# Shaping a minibinder against a phage T1 methyltransferase

The target is the DNA N-6-adenine-methyltransferase of Escherichia phage T1. The site is a patch of loop and helix where charged and polar side chains surround a tryptophan. Nothing here is measured: both the structures and the effects on binding are computed predictions.

Target sequence: MKDFNDIETIDFAETGCSFTREAIASGGYYQALKTPTCKEISGRRYKGTNTPDAVRDLWSTPREVIAYLEGRYGKYDLDAAASEENKVCEKFYSQETNCLKRWWGKNKHVWLNPPYSRPDIFVKKAIEQMEHNNQIDMLLPADNSTAWFTEARQNAAEIIWIEADLTEDIDGNEYARSGRLAFISGETGKAVDGNNKGSVIFIMRELKEGEVQQTHYIPITSICPSVKNKRAKVRKVD

Starting binder, 65 residues in two helices: MTQDEKQELIKYMFKKAKELVEDLEKEFEKATGGKASDEQEEKFDEFAVQAAADFFKDQYNHHFG

The predicted pose of the binder on its target:
């Protein structure tokens, strides 16, 4: 049998097939075969912000969101898309290890805040990994008219819409606090101001017998209590 | 890792290796129009077997290494 590891390129010129040693050795050609059919629809929408996609992909989830979800569902076993600096638990997959080509475990609680340039491929991967009795808590933009949003929703046991907080003080003054998460910059370690998208958390697991999907609308101040300490602009509300 | 988890991981790895070979076969059939010569099929079979083996080694080393 010919040793393909000794070949720079295998050329099937008569067949129209061409593979390289790098693609074979990395397993990356499997992803290359899947990639050309997907446009960067979500990435183009993110390009409508002031923040470049590459910088936005470095943003990390506020710790209060993680604390809220761990209080509700238990500790995370795996952060499927993280760096050493922004991981929410000890075990994580990085861009280099690439969660898309890996097994995420069995009976695990998984956090997933993916790059938003290709949410579709991460949603499909999460659905695949639910087959191993995992719960994947997936943080995505509130872009509910997209195909990947529909796929995520159809496969979630619970859906958490993070909504604005509307409060009234003892004097009758009304406050509105935006439901948009203040993500953490990987560059500064500080909250960023550039997020102009709402967020939805999909609790992706198989429904138990007799269970029906639940939709929750939860004010941001219930998830991130520190938001109450910020001065919110008061708008006239009738 | 429990023995049950190892068994499920190995089963998953074989499933994904099979899917890889099936995807490669579809691309080969498309490229040849279903009319590959015996020599072309033999070269493809060698390539597909090695691709599956390399995939399996990568997964094994990642999860057990």

At the start, binder Glu8, Leu9, Tyr12 and His63 gather around target Trp103. Binder Tyr12 also hydrogen-bonds to target Lys125, Glu128 and Gln129, with salt bridges nearby. Elsewhere, binder Phe47 rests against target Phe4, Ile10 and Phe12.

## Mutant 1

What does D23V do in the binder's first helix?

Prediction: The chance of binding stays about the same. Asp23 has no lasting contact, whereas the nonpolar valine meets target Tyr29 in a different pose. The added contact brings no clear benefit, and the starting design stays.

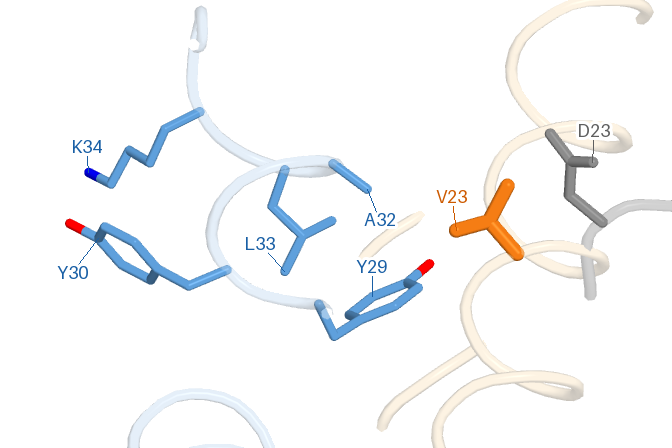
D23V near target Tyr29, Tyr30 and Leu33, with the old side chain gray, the new one orange and target residues blue. Throughout, dashed lines are the polar contacts of just the one model drawn; the text follows the consensus of the predictions, so the two can differ.

## Mutant 2

How does F47L fare in the second helix?

Prediction: There is no clear gain or loss. The binder repositions, and the smaller leucine keeps target Ile10 and Phe12 while trading Phe4 for Asp11 and Thr15. An aromatic ring seems unnecessary here, but the replacement is not kept.

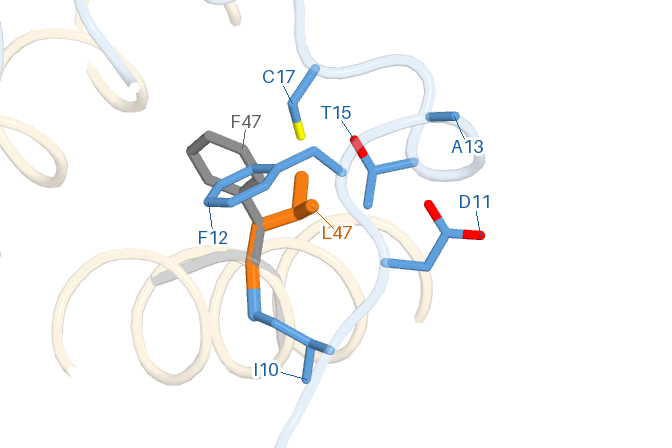
F47L beside target Ile10, Asp11, Phe12 and Thr15, with the old binder overlaid on the new pose.

## Mutant 3

What if F14I, D45Q, F47L and A48L come together?

Prediction: This is about as good a predicted binder as the start, which stays. In a new pose, Leu47 lies against target Phe19, Gly28 and Tyr30, exchanging one largely nonpolar surface for another. Binder positions 14, 45 and 48 have no regular target partner before or after.

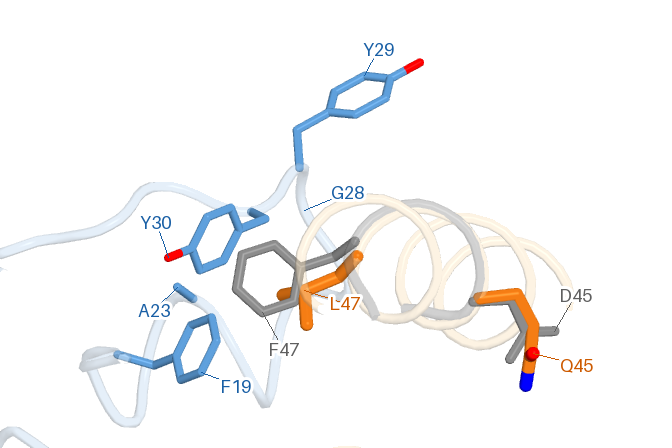
F47L and D45Q, with target Phe19, Gly28 and Tyr30.

## Mutant 4

What follows from I10V, K35N, D45Q and F47L?

Prediction: Binding is about as likely as before, and nothing is carried forward. Of the replaced residues, only Leu47 holds a contact, now with target Phe19, Ile24, Gly27 and Gly28 in another pose. Its changing partners suggest that it has no single preferred pocket.

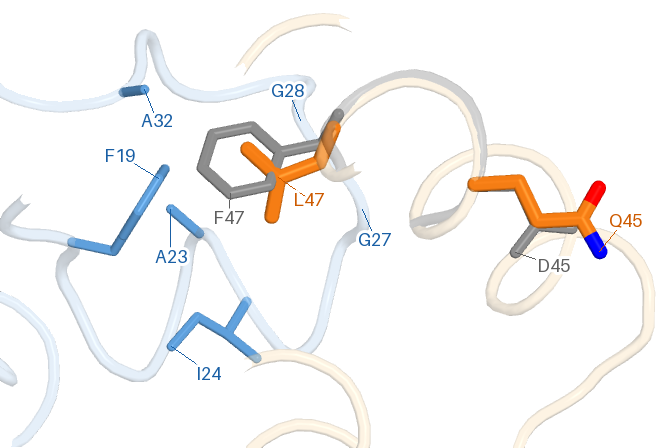
F47L and D45Q, with target Phe19, Ile24, Gly27 and Gly28.

## Mutant 5

What does D45Q do alone?

Prediction: The mutant is level with the start and is set aside. Glutamine removes a negative charge from the second helix, but neither side chain engages the target. The pose changes for reasons the contacts do not reveal.

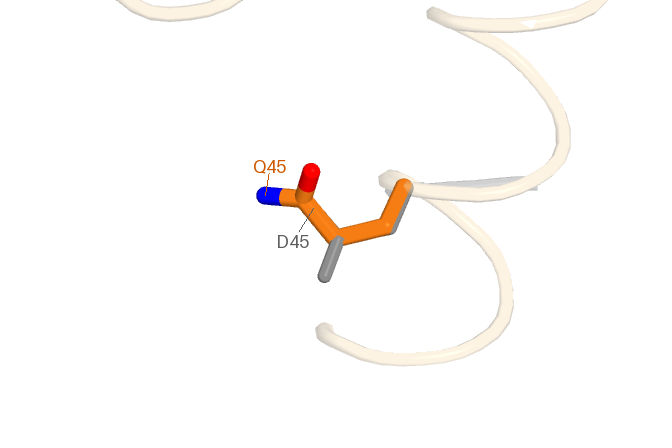
D45Q, with no target residue near enough to draw.

## Mutant 6

How does H62Y, late in the second helix, affect the design?

Prediction: It makes a poorer predicted binder, so histidine stays. His62 sits against target Thr97 and Arg102. Tyrosine keeps both and reaches target Tyr93 as the pose changes. The larger ring may be harder to accommodate, though the contacts alone do not explain the loss.

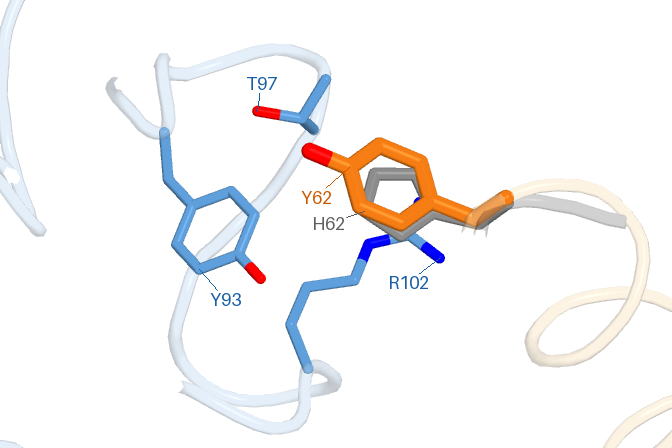
H62Y beside target Tyr93, Thr97 and Arg102.

## Mutant 7

What happens with F47M, Q50E, D54E and H62D, all in the second helix?

Prediction: Little changes overall, and none is kept. In a different pose, Met47 moves to target Glu40 and Ile41. Two previously unengaged positions join in: Glu50 lies along target Thr35 to Cys38, and Glu54 forms a salt bridge with target Lys2. Asp62 gives up target Thr97 but pairs with positively charged Arg102 and makes a backbone hydrogen bond to Lys91. New and lost interactions may offset one another.

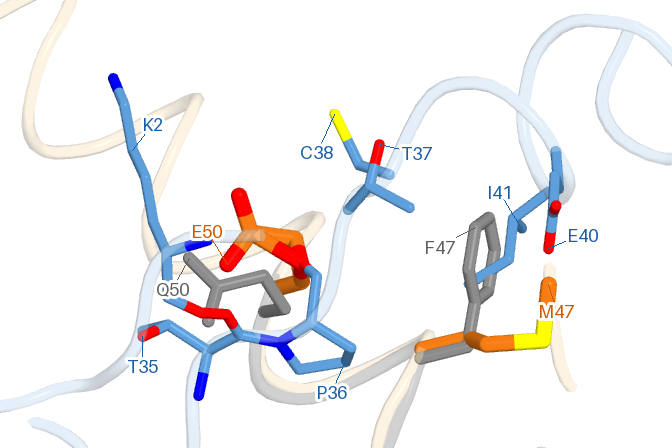
F47M and Q50E, with target Thr35 to Cys38, Glu40 and Ile41.

## Mutant 8

What does L24W do in the first helix?

Prediction: The mutant is about equally likely to bind, by the model. Leu24 touches target Phe19, while the bulkier tryptophan meets target Arg45 and Tyr46 in a changed pose. The trade appears even, and leucine stays.

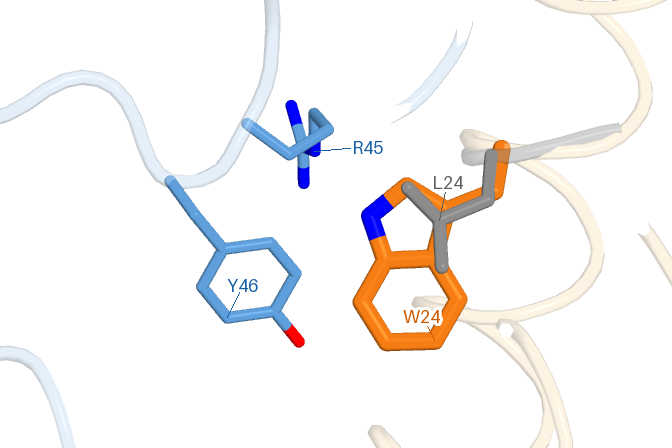
L24W beside target Arg45 and Tyr46.

## Mutant 9

How does K35N, in the connecting loop, combine with F47L?

Prediction: The pair is roughly neutral and is not retained. Position 35 has no lasting contact either way. With the binder repositioned, Leu47 only grazes target Tyr30, suggesting that the original Phe47 contacts are dispensable.

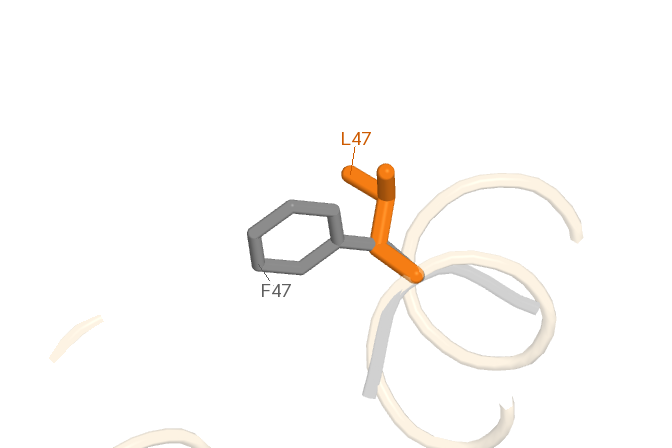
F47L, with no target residue close enough to show.

## Mutant 10

What comes of pairing F28M with F44Y?

Prediction: Neither a gain nor a loss emerges, so the start remains the best design so far. As the pose shifts, both new side chains settle against target Gly28, Tyr29 and Tyr30, whereas the phenylalanines made little or no target contact. Tyr44 also meets target Phe4, and its backbone hydrogen-bonds to that of Tyr29. Binder His62 loses target Thr97. Broader contact does not necessarily improve a design.

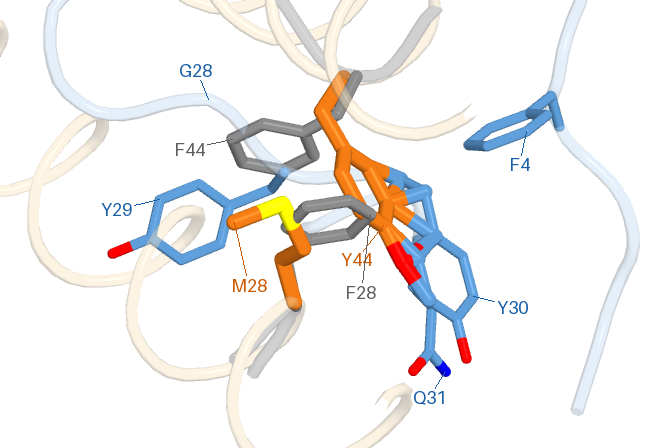
F44Y and F28M, with target Phe4, Gly28, Tyr29 and Tyr30.

## Mutant 11

What is the effect of I10V, E42K, F47L and G65K?

Prediction: The mutant is more likely to bind, by the model, and all four replacements carry forward. In a new pose, Val10 gains a nonpolar contact with target Phe12, and Leu47 moves to target Tyr29. Lys42 and the terminal Lys65 make the binder more positive without finding partners. I10V and F47L also appear in the neutral mutant 4, so charge may matter, but no single replacement can take the credit.

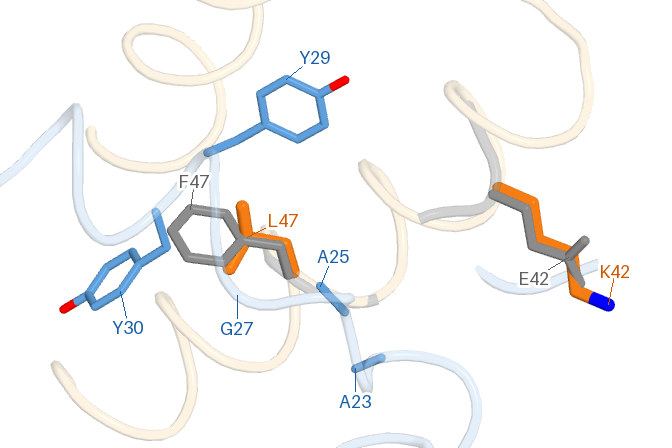
F47L and E42K, with target Gly27, Tyr29 and Tyr30.

## Mutant 12

How does this design respond to L9I, V10I, Y12F and H62D?

Prediction: The predicted loss is large, and the set is discarded. The binder cannot be placed reliably, so only the old contacts offer clues. Phenylalanine lacks the hydroxyl of Tyr12, a residue that hydrogen-bonds to target Lys125, Glu128 and Gln129. The other replacements could disturb Leu9 on target Trp103, Val10 on target Phe12, and His62 on target Tyr93, Thr97 and Arg102. The missing hydroxyl is a plausible cause, but it is not tested alone.

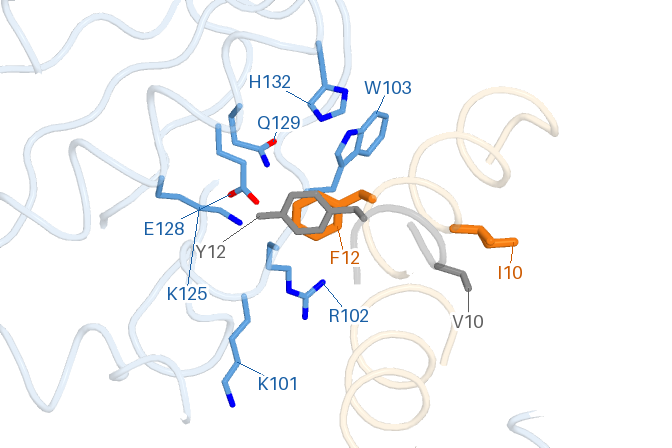
Y12F and V10I, with target Trp103, Lys125, Glu128 and Gln129.

## Mutant 13

What do F14I and A48L, one in each helix, do?

Prediction: They give a better predicted binder, which becomes the best design so far. The pose changes, Ile14 gives up phenylalanine's contact with target Ile10, and position 48 remains unengaged. These contacts do not explain the gain, though packing within the binder might. Both replacements appear in the neutral mutant 3, so their value seems to depend on the surrounding sequence.

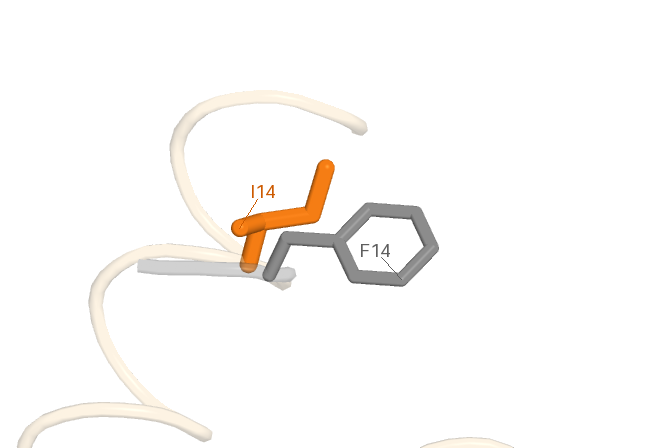
F14I, with no target residue within drawing range.

## Mutant 14

What about Q40K, early in the second helix?

Prediction: The likelihood of binding hardly moves, and glutamine stays. Gln40 hydrogen-bonds to the backbone of target Ala25, while lysine merely brushes Ala25 and Ser26. Among other adjustments, binder Gln50 gains a hydrogen bond to target Tyr29, which may compensate.

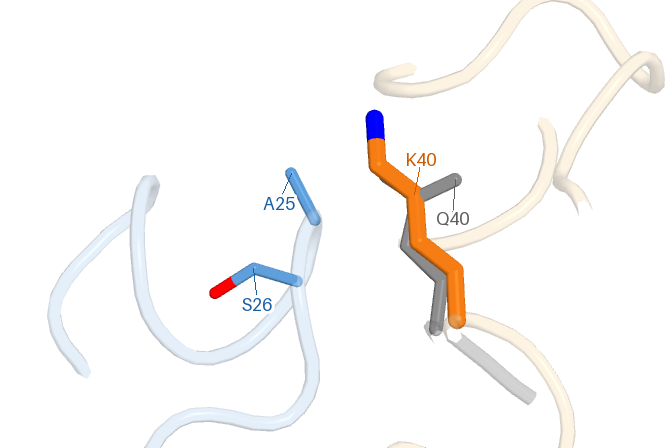
Q40K beside target Ala25 and Ser26.

## Mutant 15

How do K43E and H62A fare together?

Prediction: This mutant is less likely to bind, by the model, and is dropped. The pose shifts, and position 43, its charge reversed, moves from target Ser26 and Gly27 to Ala25, forming a backbone hydrogen bond. The short Ala62 keeps target Arg102 but loses Tyr93 and Thr97. That lost packing may be costly, although K43E could also contribute.

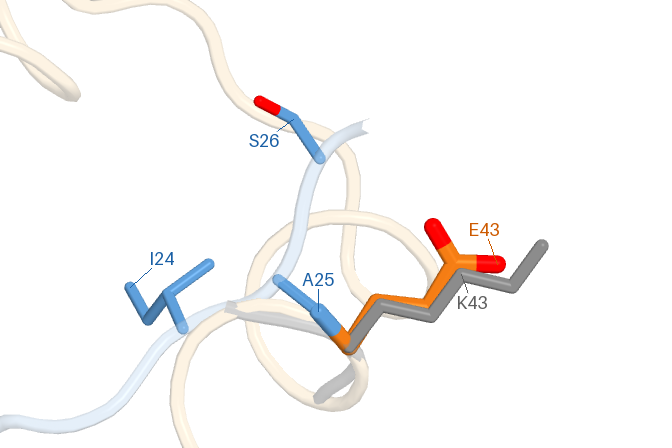
K43E beside target Ile24, Ala25 and Ser26.

## Mutant 16

What does H63Y do near the binder's C-terminus?

Prediction: It brings a slight predicted gain and is kept. His63 leans on target Trp103, whereas tyrosine hydrogen-bonds to that residue's backbone, perhaps helped by its longer reach. As the pose shifts, binder Gln59 gains a hydrogen bond to target Arg102. Binder Tyr12 loses target His132 and binder Lys16 loses a salt bridge to target Glu14, which may limit the benefit.

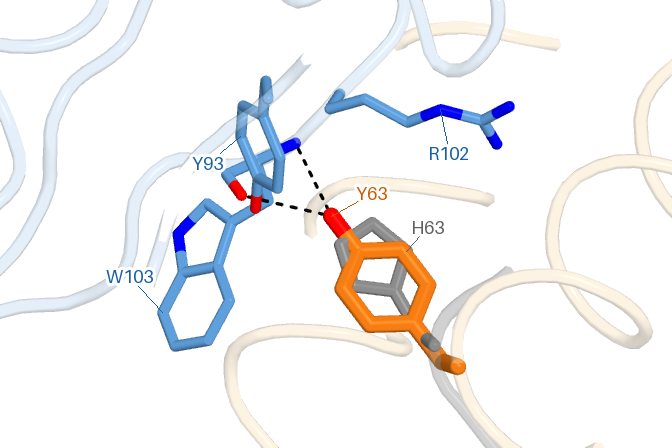
H63Y with target Tyr93, Arg102 and Trp103.

## The resulting design

Mutant 16 is the best overall, carrying I10V, F14I, E42K, F47L, A48L, H63Y and G65K. It is a far better predicted binder than the start, although its interface is modelled with only moderate confidence.

Final sequence: MTQDEKQELVKYMIKKAKELVEDLEKEFEKATGGKASDEQEKKFDELLVQAAADFFKDQYNHYFK

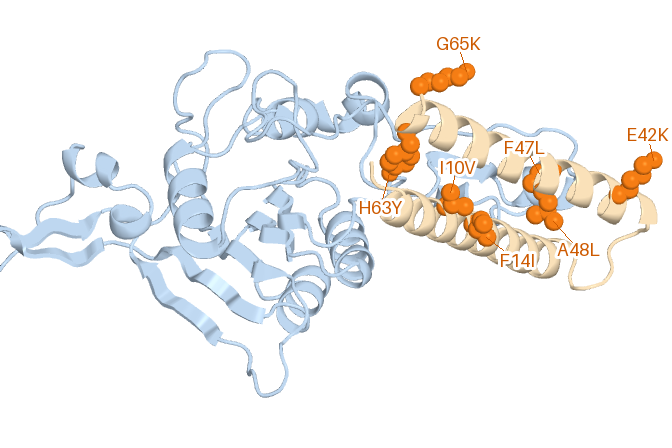
The final complex, with the target pale blue, the binder pale orange and side chains that differ from the start as orange spheres.

## What this target wants

The predictions favor a first helix that covers target Trp103 with a nonpolar residue at position 9 and a tyrosine at 12, which also hydrogen-bonds to target Lys125, Glu128 and Gln129. Complementary charges frame this core: binder Asp4, Glu5 and Glu8 face target Lys106 and Lys108, while binder Lys15 and Lys16 face target Glu131 and Glu128. On the second helix, acidic Asp58 and polar Gln59 engage target Lys101 and Arg102. These roles are inferred mainly from contacts shared by the starting and final designs.

The predictions also favor histidine at binder position 62, against target Tyr93, Thr97 and Arg102, and slightly prefer a hydrogen-bonding tyrosine at 63. The other retained replacements have no lasting contact in the final complex, so any help from them is probably indirect.

They disfavor tyrosine at 62 and the combinations containing Y12F or H62A. Simply adding contacts from the middle of the binder, away from the patch around target Trp103, brings little predicted benefit.